Student: The target is the T9SS type A sorting domain-containing protein from Flavobacterium.

Its sequence, possibly a single domain: ATLDLFGTLAAYPNPTSGSFEIEIPTKDKEVTIELYNFGGQLVSAKNYVIENGKVQLTLENQPSGIYAAKIYFETPEYIKIIKK

The starting minibinder: SIRPVIQEALEKAFKGMSPRQRTQLRIIIIYLLDIVQSGEEPDERLDREIAEFFRELGMSPEEWVSFFIDIYRRVLSDEELERLRRILERAAQ

The predicted pose of the binder on its target:
Amino acid sequence: ATLDLFGTLAAYPNPTSGSFEIEIPTKDKEVTIELYNFGGQLVSAKNYVIENGKVQLTLENQPSGIYAAKIYFETPEYIKIIKK
Amino acid sequence: SIRPVIQEALEKAFKGMSPRQRTQLRIIIIYLLDIVQSGEEPDERLDREIAEFFRELGMSPEEWVSFFIDIYRRVLSDEELERLRRILERAAQ
């Protein structure tokens, strides 16, 4: 499998004050998403229910900064999340 | 397309890195590409984290600045490369 650094998925709002969503174009009902801080440390790893093509996520208990979401969608994708 | 070039460089660089280090390198690369292409100034706190990452790997400033220039030379314009060099040299100080 090919490692893809730049996926096509996007998060909204980004930057976020805490809550955000990711639109995932799939017929699957669930998706695993890992959140990492800028130091590469795992913040959370959860399986999310996809509703109307979207997943709801939060970083509200985390410091302001840059995070990455690793989304296990087809080939795993990373996207940048800016927490205000 | 920049994806295949950067992906190849990442796979080569990942040898000998822990999973956390590999993840952090991916994040640094995404971040640097964004700020170079947007023209925004780097966050000073992130400069220190980038330099710390490479000190952790035992790389000198000259080595890791060259590492990023080599990765991006095939995907960035000369202007973007010069901006990248300035950003990296500031972070390396």

Tutor: Every structure and binding outcome we discuss is a computational prediction, not a measurement.

Student: Would R3Q with E49L be worth keeping in the binder?

Tutor: No, predicted binding declines sharply. In the starting design, our reference, the binder's loop residue Arg3 lies against target Phe6 and hydrogen-bonds to its backbone, while Glu49 in helix 3 touches target Phe38. The variant cannot be placed reliably on the target, so there are no new contacts to explain the loss.

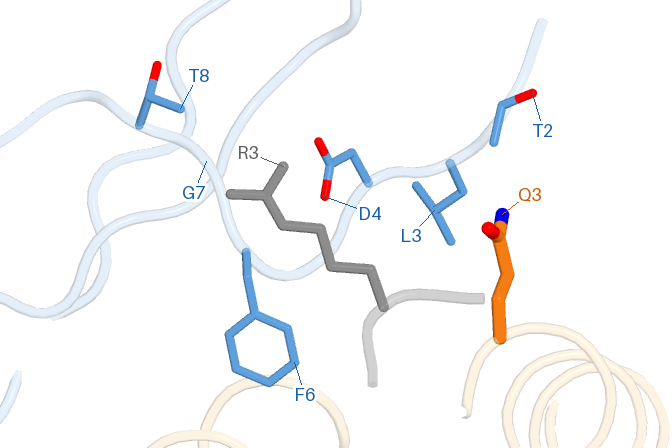
R3Q overlaid on the earlier pose near target Leu3 and Phe6, with the old side chain gray, the new one orange and target residues blue. Throughout, dashed lines are the polar contacts of just the one model drawn; the text follows the consensus of the predictions, so the two can differ.

Student: Does I27L with E49A improve binding?

Tutor: No, it is predicted to make binding far worse. Leu27 in helix 2 meets target Phe38 and Ala68, as isoleucine does, and Ala49 still reaches Phe38. However, binder Ile50 loses Phe38, and binder Arg20 loses target Gln41. Altered side-chain shapes may disturb neighboring packing, though either mutation could be responsible.

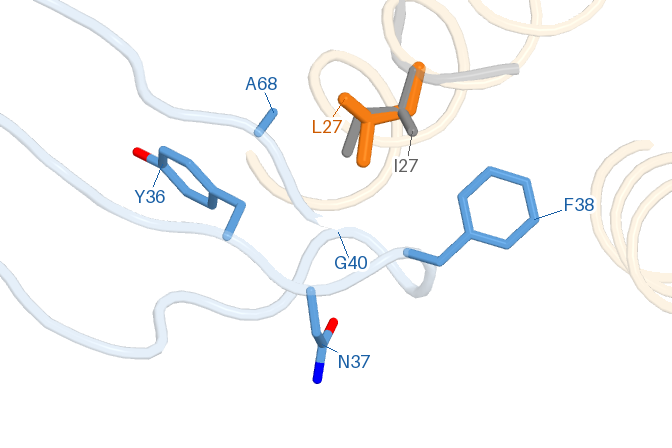
I27L beside target Tyr36, Phe38 and Ala68.

Student: What would you anticipate from Y31R with E49V?

Tutor: A large predicted decline. Tyr31 in helix 2 rests against target Phe38 and Ile66, and Glu49 also touches that phenylalanine. A charged arginine plausibly suits this hydrophobic patch less than an aromatic ring, but the variant has no dependable pose, and the mutations cannot be separated.

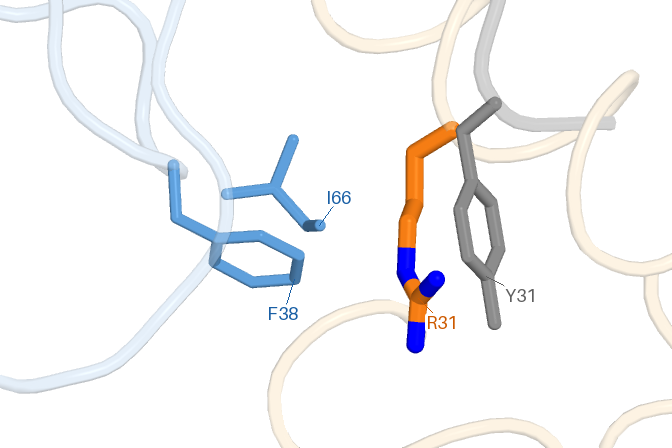
Y31R with target Phe38 and Ile66.

Student: If I30M and L46Y were adopted, would they be worth keeping?

Tutor: Yes, modelled binding improves, and this becomes the reference. In helix 2, Ile30 touches target Tyr78, whereas Met30 reaches target Phe6 too. In helix 3, Tyr46 retains leucine's contacts with target Phe38 and Ile66 and adds a hydrogen bond to the Ile66 backbone. Both the flexible methionine and the tyrosine hydroxyl could help, but the pose also shifts, so neither earns sole credit.

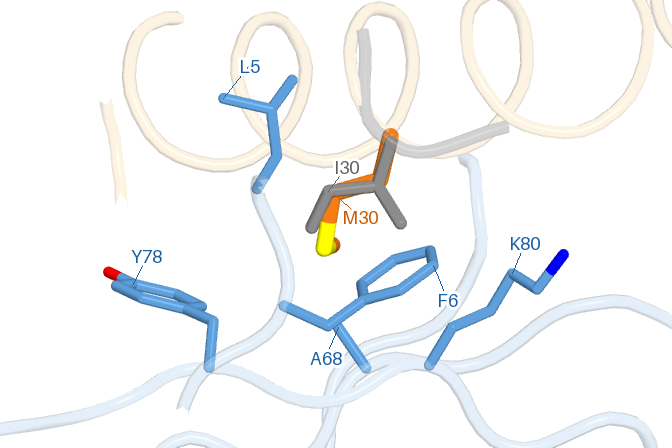
I30M among target Leu5, Phe6, Tyr78 and Lys80.

Student: Does R26H with I27Q strengthen binding?

Tutor: No, computed binding is much worse. In helix 2, His26 keeps arginine's contact with target Tyr78, hydrogen-bonds to it and reaches target Leu5. Gln27 retains target Phe38 and Ala68 and bonds to the backbone of target Asn37. These new bonds may not repay the cost of pulling polar groups away from water.

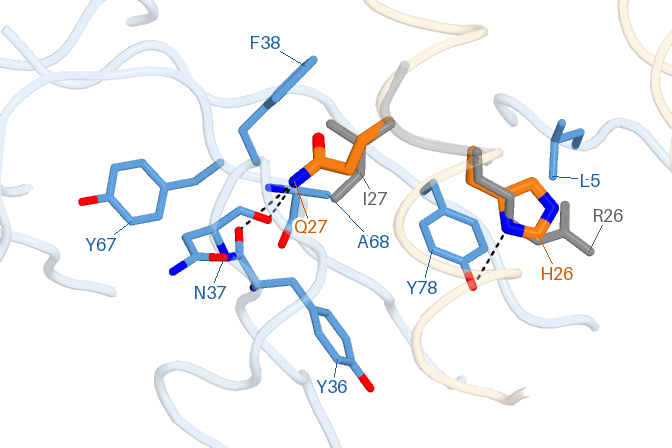
R26H and I27Q near target Leu5, Asn37, Phe38 and Tyr78.

Student: What outcome would you expect from R45W with V75A?

Tutor: A decline in predicted binding. Arg45 in helix 3 only grazes target Ser64 and Gly65, and tryptophan merely brushes target Phe38 instead. In helix 4, Val75 contacts target Leu3, while alanine finds no lasting partner. The pair seems to surrender a hydrophobic contact for little return.

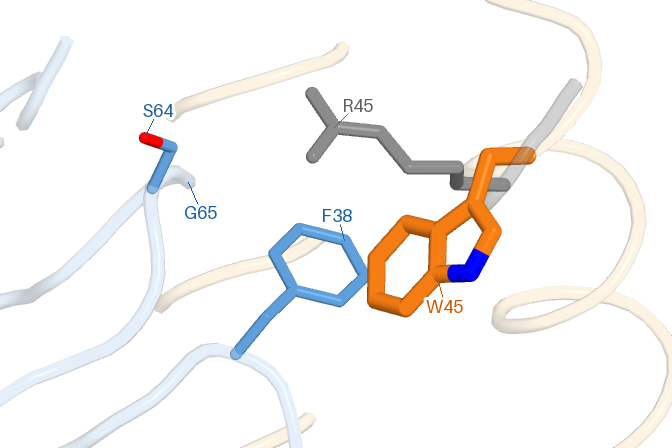
R45W with target Phe38, Ser64 and Gly65.

Student: Would Q24M with I27M be worth adopting?

Tutor: No, binding is predicted to weaken. In helix 2, Met24 keeps glutamine's contact with target Gly39 and adds Phe38. Met27 extends beyond target Phe38 and Ala68 to Ile66 and Tyr67. Yet binder Met30 loses target Tyr78, so longer side chains here may compromise the fit nearby.

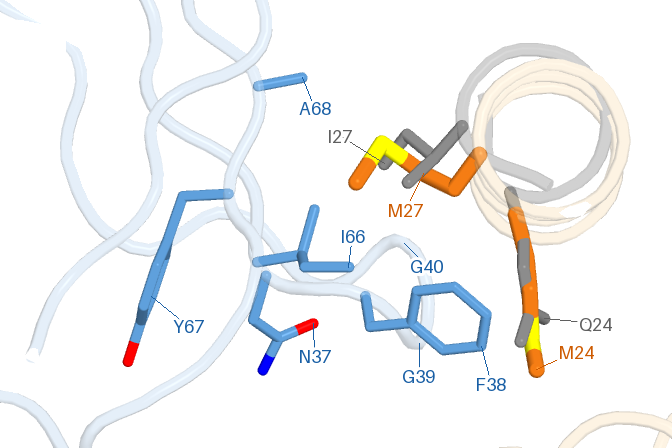
Q24M and I27M beside target Phe38, Gly39, Ile66 and Ala68.

Student: Does T23M with W64A improve binding to the target?

Tutor: Yes, in the predictions, and it becomes the reference. Thr23 in helix 2 touches target Tyr36 and Gly40. Methionine keeps both and extends to target Lys70 and Tyr78, while binder Met30 gains target Lys80. Position 64 in helix 4 has no stable target contact before or after. Methionine's reach is an appealing explanation, but removing the tryptophan could act indirectly.

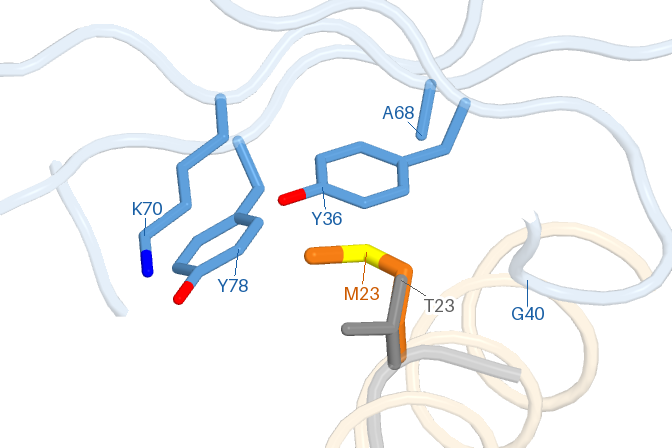
T23M among target Tyr36, Gly40, Lys70 and Tyr78.

Student: If you tried D34E with Y46Q, what would you anticipate?

Tutor: A steep fall in modelled binding. In helix 2, Glu34 preserves aspartate's salt bridge to target Lys80 but loses the packing against it. Gln46 still touches target Phe38, yet gives up both the packing and the backbone hydrogen bond with target Ile66. Preserving the charge pair is apparently not enough to offset these losses.

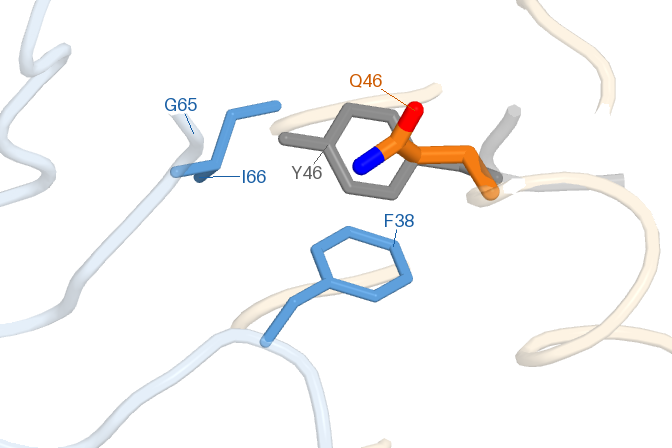
Y46Q near target Phe38, Gly65 and Ile66.

Student: Would I27Q alone be worth keeping?

Tutor: No, predicted binding declines. Glutamine again keeps target Phe38 and Ala68 and bonds to the Asn37 backbone, and binder Arg45 gains a bond to the backbone of target Ser64. But binder Met30, Asp34 and Ile50 lose their packing against target Ile79, Lys80 and Phe38, respectively. This step isolates position 27, and suggests that isoleucine's nonpolar fit matters more than extra hydrogen bonds.

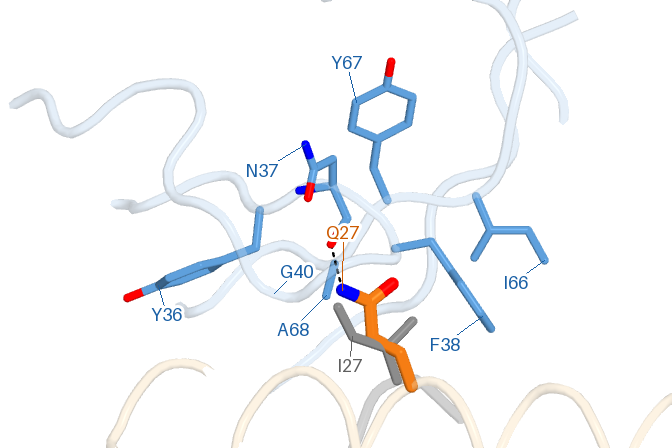
I27Q beside target Asn37, Phe38 and Ala68.

Student: Does M23I with Y46V help binding?

Tutor: No, it makes computed binding worse. Ile23 holds target Tyr36, Gly40 and Tyr78 but misses Lys70. Val46 keeps target Phe38 while losing Ile66 and its backbone hydrogen bond. Binder Tyr31 and Ile50 also come away from Phe38. Both replacements are hydrophobic, but they may be too short to fill the same space.

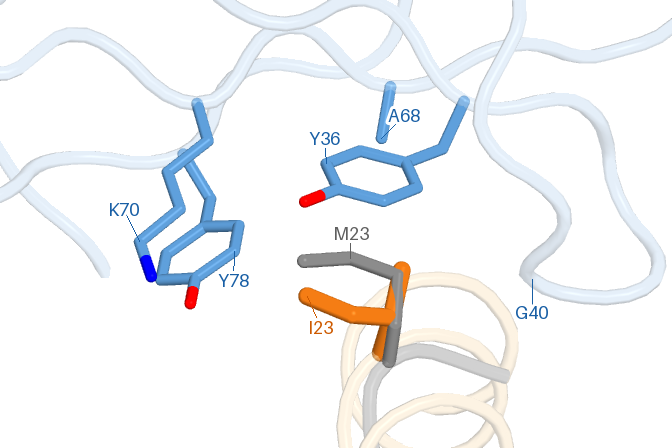
M23I with target Tyr36, Gly40, Lys70 and Tyr78.

Student: What would you expect from I2V?

Tutor: Essentially no change in predicted binding, so the reference keeps Ile2. That loop residue has no persistent target contact in the reference, whereas valine settles against target Leu3 and Leu5. The contacts don't explain why this brings no benefit.

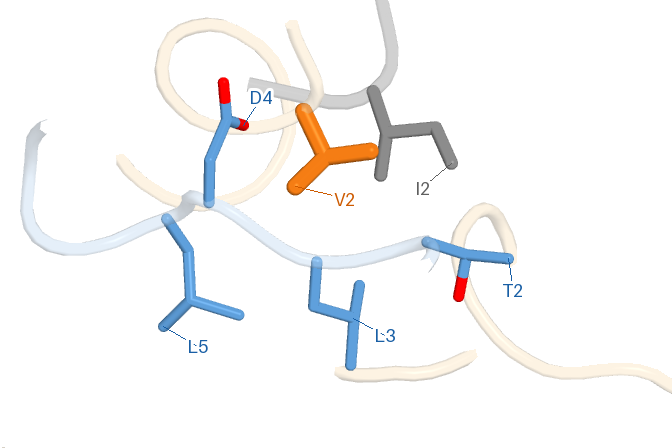
I2V near target Leu3, Asp4 and Leu5.

Student: If M23L and R45T were adopted, should they stay?

Tutor: No, modelled binding drops. Leu23 retains target Tyr36 and Tyr78 but loses Gly40 and Lys70. Thr45 gives up arginine's faint contact with target Ser64 and Gly65, and binder Arg20 loses target Gln41. This again fits a preference for a long, unbranched side chain at position 23, though the accompanying mutation prevents a clean test.

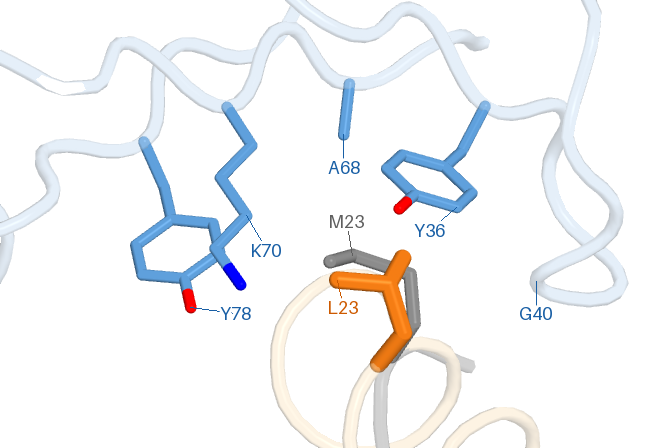
M23L among target Tyr36, Gly40, Lys70 and Tyr78.

Student: Does R26W improve binding?

Tutor: No, it is predicted to make binding worse. Arg26 lies against target Tyr78, and tryptophan keeps that contact while adding target Phe6. Binder Met30, however, loses target Ile79. The bulky ring may disturb that methionine, which sits about one helical turn away.

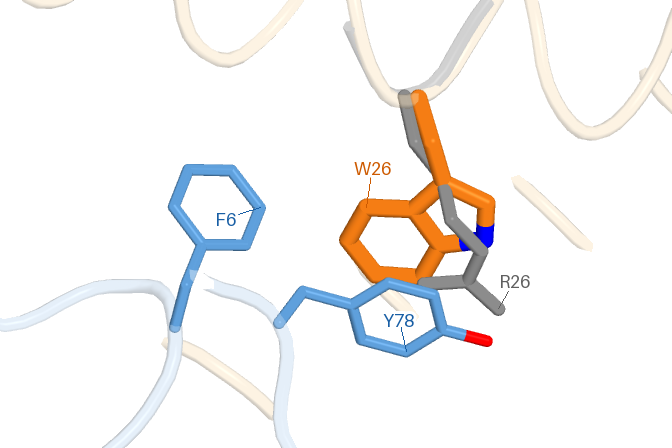
R26W beside target Phe6 and Tyr78.

Student: And what outcome would you anticipate from R26I?

Tutor: A predicted improvement, making this the reference. Ile26 also keeps target Tyr78 and adds Phe6, but binder Met30 retains its contacts. In addition, Ser1 in the binder's opening loop forms backbone-to-backbone hydrogen bonds with target Phe6, Gly7 and Pro76. A compact hydrophobic residue may fit against the two aromatic rings in a way that lets this loop settle.

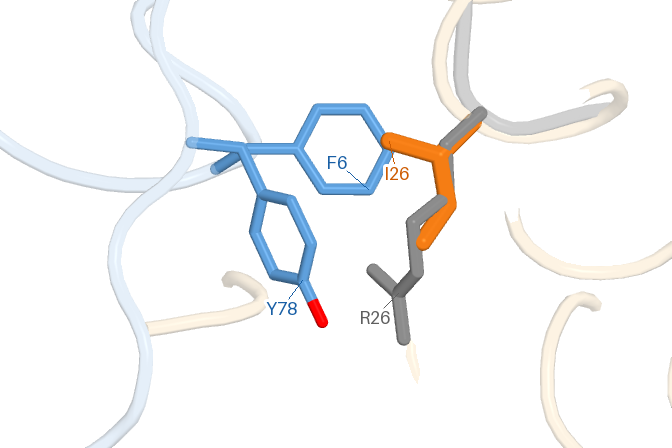
R26I beside target Phe6 and Tyr78.

Student: Would I26R with M30I be worth keeping?

Tutor: No, restoring these starting residues greatly weakens predicted binding. Arg26 still touches target Phe6 and Tyr78. Ile30 keeps target Phe6 and Lys80 but loses Tyr78 and Ile79. Binder Ile29 gains target Leu5, while Ser1 loses its backbone pairing with the target. The drop is larger than the gain from R26I, hinting that Met30 contributes in its own right.

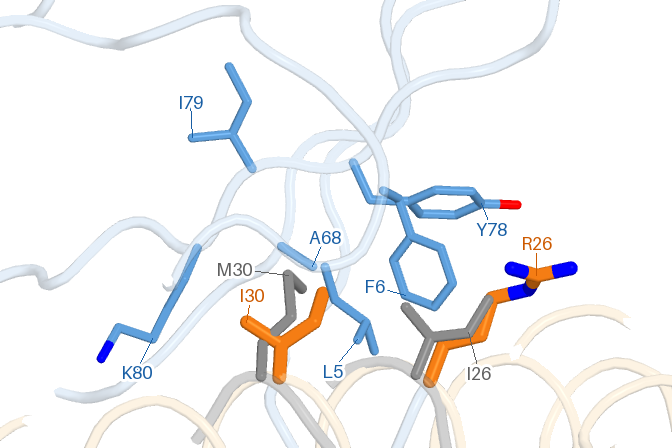
I26R and M30I near target Phe6, Tyr78, Ile79 and Lys80.

Student: Does I26W with Q37L improve binding?

Tutor: No, computed binding is worse. Trp26 keeps target Tyr78 but trades Phe6 for Leu5. In helix 2, Leu37 loses glutamine's glancing contact with target Leu3. Binder Leu33 gains target Phe6 and binder Arg45 bonds to the backbone of target Ser64, but Ser1 again loses its backbone pairing. Together with R26W, this suggests tryptophan is too bulky here.

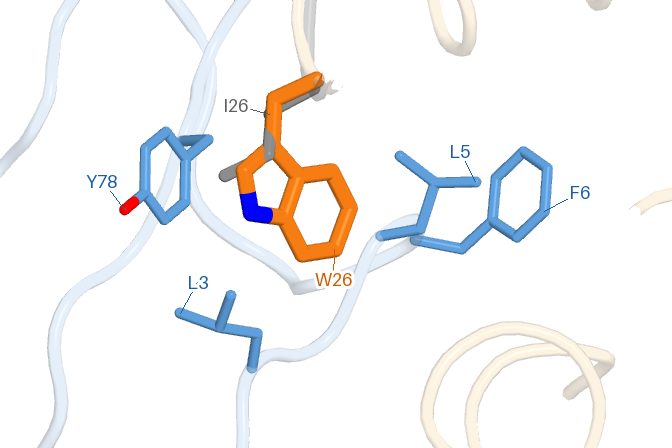
I26W with target Leu3, Leu5, Phe6 and Tyr78.

Student: Which design comes out best overall?

Tutor: The one carrying T23M, R26I, I30M, L46Y and W64A. It is predicted to bind far better than the start, and its interface is modelled with confidence.

Its sequence: SIRPVIQEALEKAFKGMSPRQRMQLIIIIMYLLDIVQSGEEPDERYDREIAEFFRELGMSPEEAVSFFIDIYRRVLSDEELERLRRILERAAQ

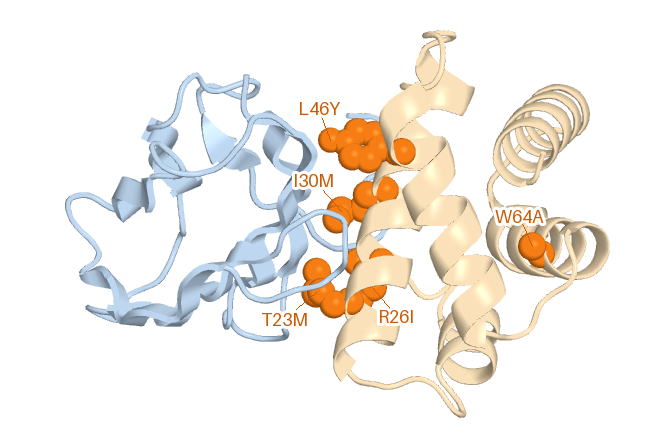
The whole final complex, with the target pale blue, the binder pale orange and side chains that differ from the start as orange spheres.

Student: So what does this target want from a binder?

Tutor: The predictions favor well-fitted hydrophobic side chains around two aromatic patches. The first, formed by target Phe6 and Tyr78, takes a compact isoleucine at binder position 26 and a flexible methionine at 30. Binder Met23 spans from Tyr78 to target Tyr36 and Gly40. Only Ile26 shows its benefit as a single mutation; the other retained mutations arrive in pairs.

The second patch centers on target Phe38, surrounded by binder Ile27, Ile28, Tyr31, Tyr46, Glu49 and Ile50. Here the predictions favor isoleucine at 27 and tyrosines that also reach target Ile66, with Tyr46 bonding to its backbone.

Polar contacts complete the modelled interface. Binder Asp34 forms a salt bridge with target Lys80, while binder Ser1, Arg3, Arg20 and Gln24 hydrogen-bond to the target's backbone.

The predictions disfavor tryptophan or arginine at 26 and glutamine at 27. On the weaker evidence of paired mutations, they also discourage shorter side chains at 23, 30 and 46, and replacing Tyr31 or Glu49. Above all, they favor preserving the surrounding fit, since several variants gain a contact, lose others nearby and end up with weaker predicted binding.